# Tuning a minibinder against a putative pterin-4-alpha-carbinolamine dehydratase

The target was a putative pterin-4-alpha-carbinolamine dehydratase from Rhizobium etli.

Target sequence: MKSERLERTAVEAELAGLAGWALNDAASSISKTFKFSNFIEAFGFMTEAAITAEKLNHHPEWFNVYSRVDVTLNTHDAGGLTELDFKLARAMEKAAARRLR

Starting binder sequence: SEEEKILRAFTLTYVLARLAYGGKKNLRISYKREKYKDEDDDGEEDDVLRFTVEIRDGKEVSKMEQIFKL

Here is the predicted structure of the unmutated complex.
Amino acid sequence: MKSERLERTAVEAELAGLAGWALNDAASSISKTFKFSNFIEAFGFMTEAAITAEKLNHHPEWFNVYSRVDVTLNTHDAGGLTELDFKLARAMEKAAARRLR
Amino acid sequence: SEEEKILRAFTLTYVLARLAYGGKKNLRISYKREKYKDEDDDGEEDDVLRFTVEIRDGKEVSKMEQIFKL
Repeated sequence: MKSERLERTAVEAELAGLAGWALNDAASSISKTFKFSNFIEAFGFMTEAAITAEKLNHHPEWFNVYSRVDVTLNTHDAGGLTELDFKLARAMEKAAARRLR
Repeated sequence: SEEEKILRAFTLTYVLARLAYGGKKNLRISYKREKYKDEDDDGEEDDVLRFTVEIRDGKEVSKMEQIFKL
């Protein structure tokens, strides 16, 4: 099922439930840097997030260096953000929380 | 050895890319050796391998990058 681009007010409402995610100026993507204690934890995070991304058929843009993972989410076909971006963001938060205790 | 480090880094990158993007999508994996300095670190630069994965699914192109210390 194809998701529709969210209006800015809906994007802001979704962001209110997420800590540490930044909206770009165009309101077309959200980004967050995740910092873990070591590469093993960062890779575990990415592995769990990757499985969810595949299940959703919705994929992040990401950069990993050592224990840091920089994530950017958007929906190219919609030209902005959709519910899938926030669904994936919430899944990433859950994966990170398991590894930040 | 450096060869073993390259093989390990490629393997980790490939497995992660396949998990994230599925087996049906077209992957292009490349890497290069470069110097990397953490923006929070005043120390010396590291010798690293930067892996770049481009994932193509029709018109969509996604990107993933990983840095591994040599």

All structures and binding effects described here were predicted by computation, not measured at the bench.

## Trial 1

Two mutations went into the loop after the binder's helix, G to R at position 22 and G to S at position 23. All told, this variant was predicted to bind far more strongly, and it became the template, the design on which further mutations were made.

Binder G22 had hydrogen-bonded through its backbone to target E54, whereas R22 packed against that glutamate. Position 23 made no stable contact as either residue. Binder E60 also settled against target H76, and binder Y21 lost its hydrogen bond to the backbone of target P60. Replacing glycine may have steadied the loop, but neither mutation could be credited separately.

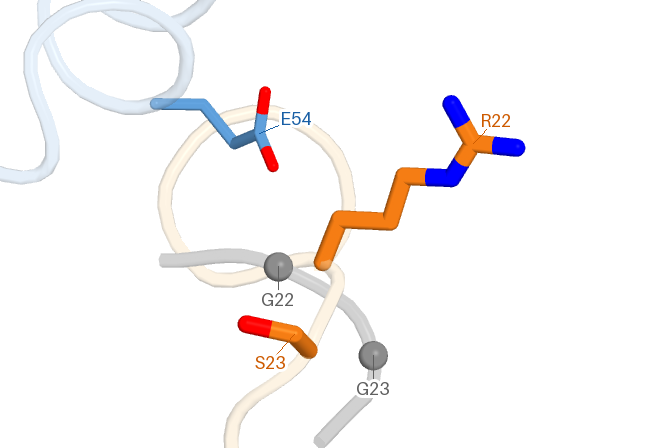
G to R at position 22 and G to S at position 23 beside target E54, with old side chains in gray, new ones in orange and target residues in blue. Each close-up shows one of several predicted models, with close polar atoms joined by dashes; the discussion ignores those that don't recur across predictions.

## Trial 2

The mutation was M to W at position 64, in the binder's third strand. Per the model, it probably lowered affinity, and the template was kept.

Both side chains lay against target W62. Binder L16 gained contact with that same tryptophan and binder L19 with target I51, but a backbone hydrogen bond between binder E65 and target W62 disappeared. The bulky indole may have been hard to accommodate where the strands of the two proteins paired.

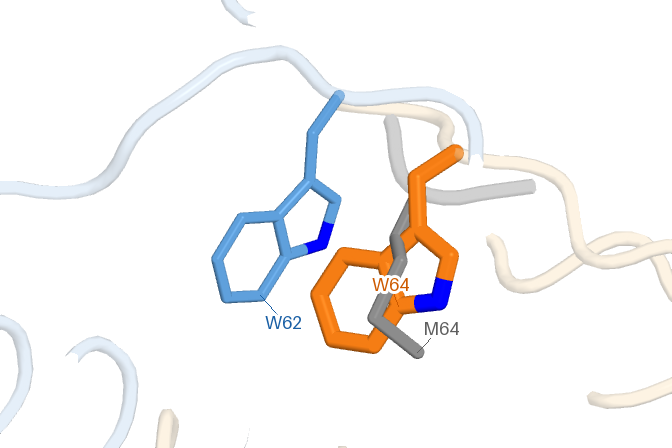
M to W at position 64, with target W62.

## Trial 3

This trial combined K to M at position 24, in the loop, with E to K at position 60, in the third strand. The computed outcome was a complex of about the same stability, so neither was carried forward.

Binder position 24 traded a hydrogen bond to target N57 for packing against target H59. Binder K60 stayed against target H76 and removed a negative charge from beside target D77, though it formed no salt bridge. Binder Y21 regained its bond to target P60, and the backbones of binder R22 and S23 bonded to target E54. These changes may have been minor or may have offset one another.

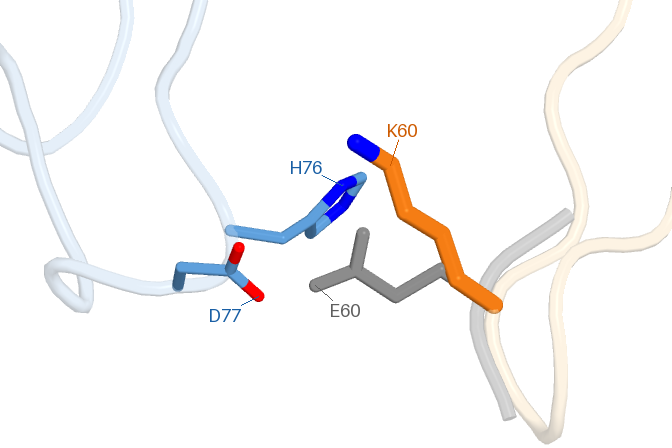
E to K at position 60, with target H76 and D77.

## Trial 4

At the binder's N-terminus, S to G at position 1 was predicted to be roughly neutral for binding, and the template stood.

Neither residue held a contact with the target, so little change was unsurprising. A hydrogen bond appeared between the backbone of binder R22 and target E54, without evident benefit.

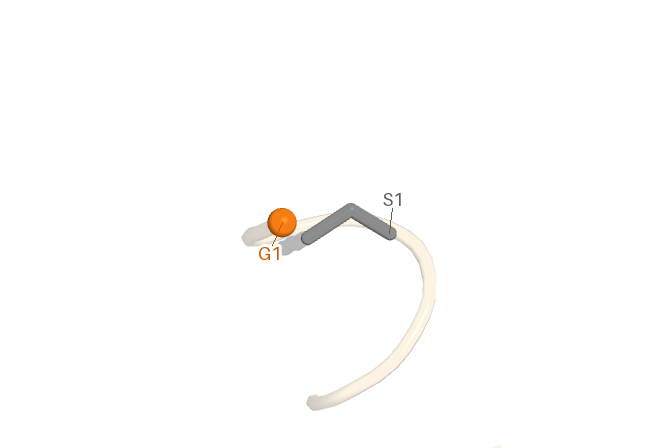
S to G at position 1, with no target residue near enough to draw.

## Trial 5

Back in the third strand, the mutation was M to F at position 64. On this prediction, binding would have been little different, and methionine stayed.

The phenyl ring rested on target W62, as methionine had. Binder L19, R22 and Q66 picked up contacts with target I51, E54 and N64, respectively, while binder E60 left target H76. The backbone bond from binder E65 to target W62 was lost again, so that loss alone could not explain the penalty for tryptophan. The smaller ring was perhaps simply easier to fit.

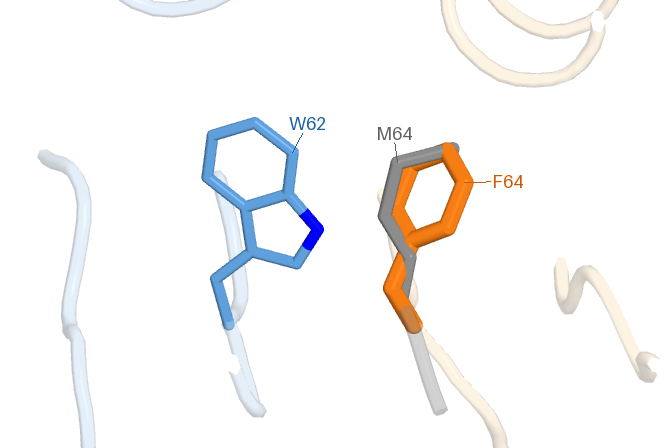
M to F at position 64, with target W62.

## Trial 6

The neighboring strand residue was changed, K to R at position 63. All told, the variant was expected to bind much like the template, which was retained.

Arginine kept the positive charge and the backbone pairing with target W62, and added a backbone hydrogen bond to target E61. Meanwhile binder E60 lost its packing against target H76. The pairing depended on main-chain atoms, which may explain why either long, basic side chain served.

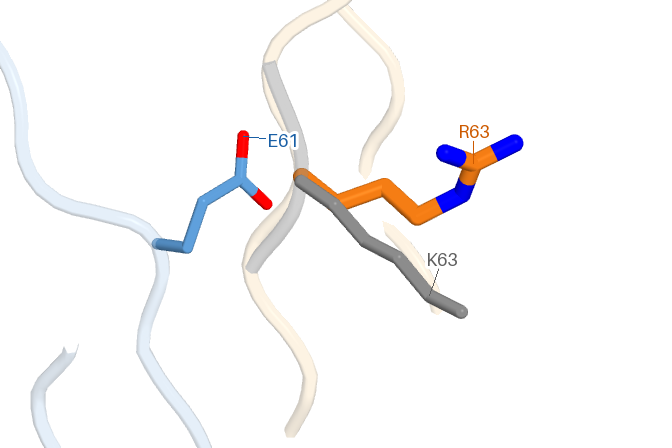
K to R at position 63, with target E61.

## Trial 7

Four mutations came together: L to F at position 12, Y to I at position 21, K to Y at position 24 and R to M at position 50. Per the model, they probably lowered affinity sharply, and all were discarded.

The binder could not be placed reliably, leaving only the old contacts to reason from. In its helix, L12 had nestled against target F39 and F43, and Y21 against target H59. Binder K24 had bonded to target N57, while binder R50, in the second strand, had only grazed target F63. Crowding at position 12 or loss of the ring at position 21 could have unseated the helix, but no single cause was isolated.

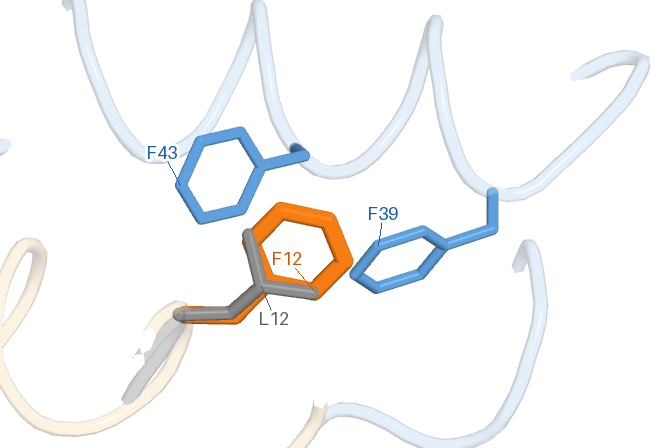
L to F at position 12, with target F39 and F43.

## Trial 8

Here R to G at position 22 accompanied K to R at position 63. The modelled outcome was a less stable complex, and the template was unchanged.

Binder G22 returned from packing against target E54 to a backbone hydrogen bond with it, and binder R63 again bonded to target E61. Binder L19 gained packing against target T47, A50 and I51, but binder A20 lost its backbone bond to target H59. Since the position 63 mutation had been neutral alone, glycine seemed the likelier liability in this particular background, perhaps through a shift at the helix end.

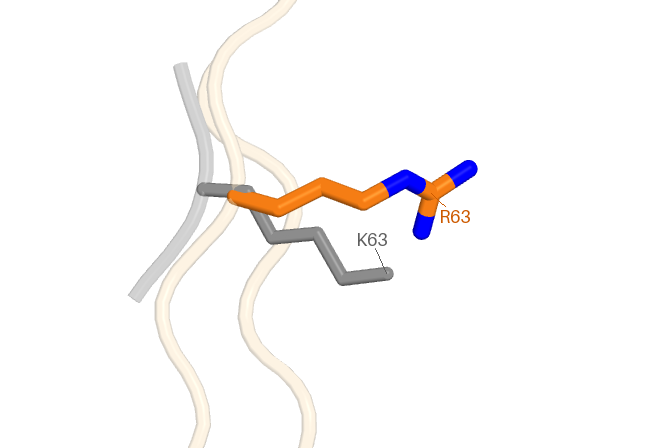
K to R at position 63, with no target residue near enough to draw.

## Trial 9

The mutations were L to R at position 12, R to G at position 22, E to D at position 60 and Q to N at position 66. Relative to the template, the set was predicted to be severely detrimental to binding, and it was dropped.

No trustworthy bound arrangement emerged. Arginine put a charge where binder L12 had met the rings of target F39 and F43, a plausible source of trouble. However, the other mutations also altered binder residues that had touched target E54, H76 and N64, so the blame could not be assigned.

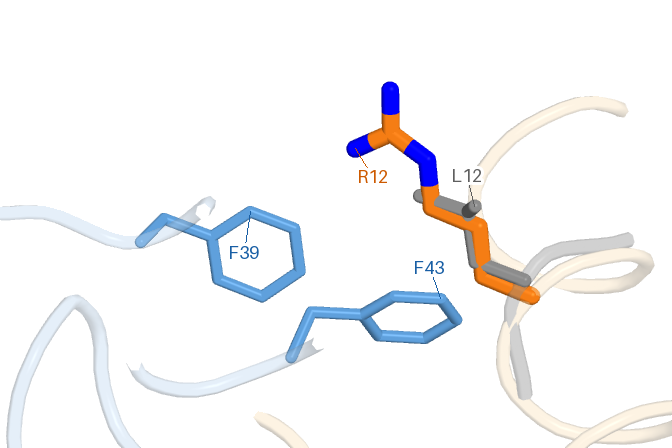
L to R at position 12, with target F39 and F43.

## Trial 10

The sole mutation was E to R at position 60. On this prediction, binding would have been slightly stronger, and the variant became the template.

Binder R60 preserved the packing against target H76 and formed a salt bridge with target D77, where glutamate had put two negative charges close together. Turning repulsion into attraction probably accounted for the modest gain.

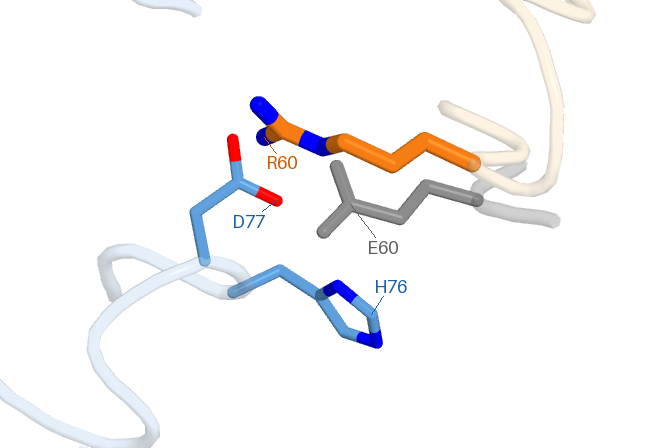
E to R at position 60, with target H76 and D77.

## Trial 11

The same site changed again, R to K at position 60. All told, the lysine variant was computed to bind more weakly, so arginine remained.

Binder K60 still made the salt bridge, but it packed against target D77 instead of H76 and approached the positive charge of target K2. Farther away, binder D38 lost its salt bridge with target R68, while binder Y36 gained contact with target Y66. A positive charge alone was apparently not enough, and its placement and surroundings may have mattered too.

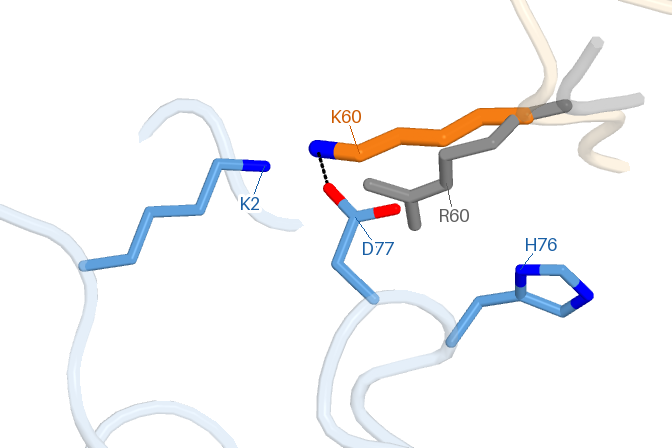
R to K at position 60, with target K2, H76 and D77.

## Trial 12

This time R to K at position 60 was paired with K to R at position 63. Per the model, the pair probably did little to affinity, and the template stayed.

Binder K60 only brushed target H76 and made no salt bridge. Binder R63 lay loosely by target P60, E61 and W62, without the backbone bonds that K63 had made. These sparser contacts did not explain why the pair fared better than lysine at position 60 alone.

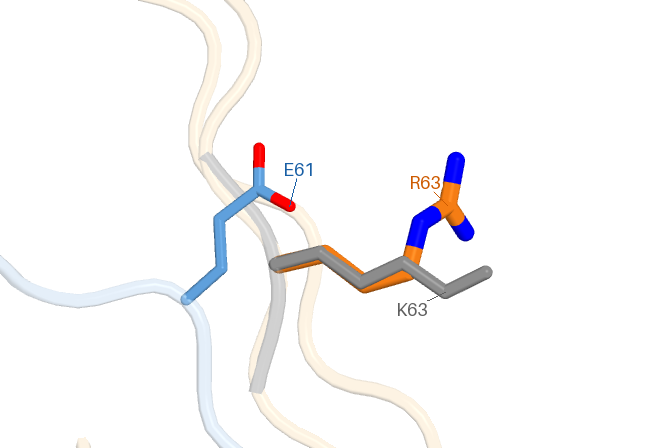
K to R at position 63, beside target E61.

## Trial 13

This variant carried S to G at position 1, I to A at position 55, R to K at position 60 and K to R at position 63. The predicted outcome was a more stable complex, and all four entered the template.

Binder positions 1 and 55, the latter in the second strand, had no lasting target contact before or after. Binder K60 let go of target H76 and D77, while binder R63 maintained the backbone bonds to target E61 and W62. New hydrogen bonds joined binder Y21 to target W62, and binder S23 and the R22 backbone to target E54. The benefit may therefore have been indirect. Only the alanine was previously untried, but no variant isolated it.

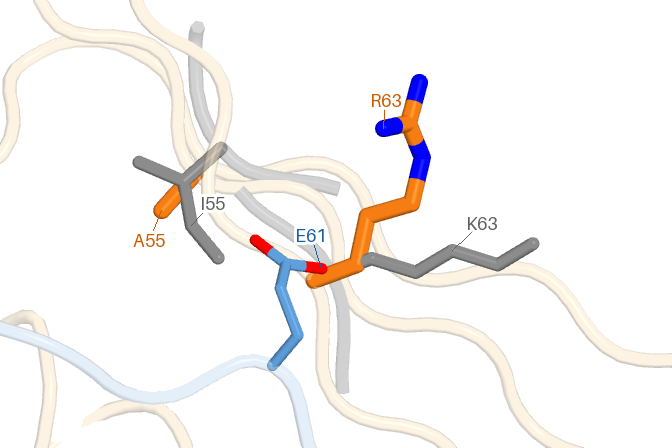
K to R at position 63 and I to A at position 55, with target E61.

## Trial 14

The mutations were L to V at position 19, R to G at position 22, M to I at position 64 and E to V at position 65. Relative to the template, they were expected to be about neutral for binding, and none was adopted.

In the binder's helix, V19 touched target A50 as well as I51. Binder I64 kept target W62 but lost M46, and binder V65 preserved both the backbone pairing and the packing against target F63, consistent with beta-branched residues suiting a strand. Binder G22 scarcely reached target E54. Binder K25 gained a hydrogen bond to target N57, while binder L16, Y21 and S23 lost contacts with target T47, W62 and E54, respectively.

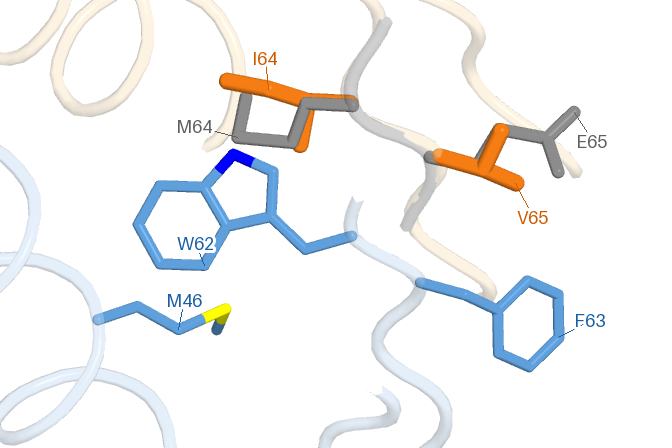
E to V at position 65 and M to I at position 64, with target M46, W62 and F63.

## Trial 15

The mutation R to G at position 22 was made alone. On this prediction, binding would have been slightly stronger, and the variant became the template.

Glycine gave up nearly all contact with target E54. Binder Y21 and S23 lost their hydrogen bonds to target W62 and E54, and binder K25 replaced K24 as the partner of target N57. The contacts did not account for the gain. Arginine was evidently dispensable here, although removing it in trial 8 had accompanied a loss.

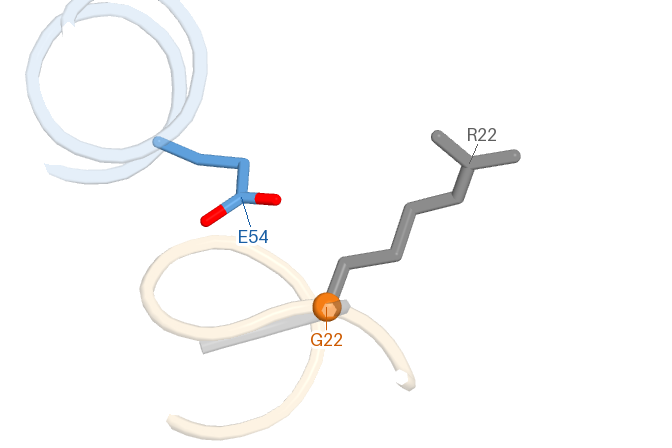
R to G at position 22, with target E54.

## The resulting design and what the target favored

The best design came from trial 15 and was predicted to bind far more strongly than the starting binder, with a confidently modelled interface. It retained S to G at position 1, G to S at position 23, I to A at position 55, E to K at position 60 and K to R at position 63.

Final binder sequence: GEEEKILRAFTLTYVLARLAYGSKKNLRISYKREKYKDEDDDGEEDDVLRFTVEARDGKKVSRMEQIFKL

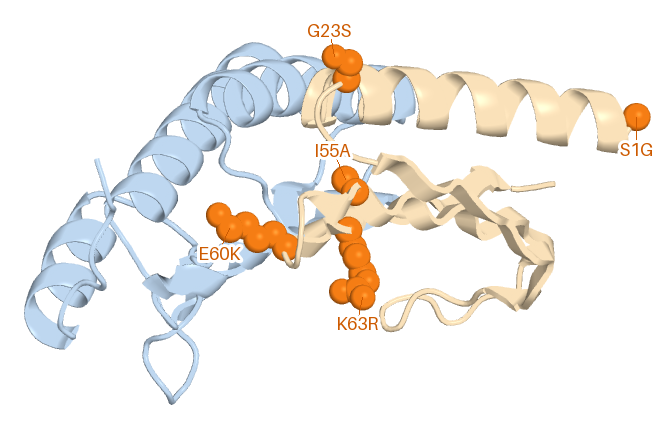
The whole final complex, with the target in pale blue, the binder in pale orange and side chains that differ from the start as orange spheres.

The predictions favored a binder that laid a hydrophobic helix face against the target and paired a strand with it. On the helix, binder L12, L16, L19 and A20 covered target F39, F43, M46, T47, A50 and I51, while binder Y21 met target H59. On the strand, binder positions 63, 65 and 67 made backbone bonds with target W62 and N64, and binder I67 and F68 added nonpolar packing. Position 63 accepted lysine or arginine. Position 64 suited methionine or phenylalanine, and tolerated isoleucine alongside other mutations.

Around this core, the favored design matched charges, pairing binder D38, D40 and K60 with target R68, K35 and D77. Arginine did best at binder position 60 in single comparisons, although lysine served in combination. In the binder's loop, S23 was present in every improved design, whereas the preference at position 22 depended on the background. The predictions argued against tryptophan at position 64 and, less certainly because several mutations came together, against replacing binder L12 with a charged or larger residue.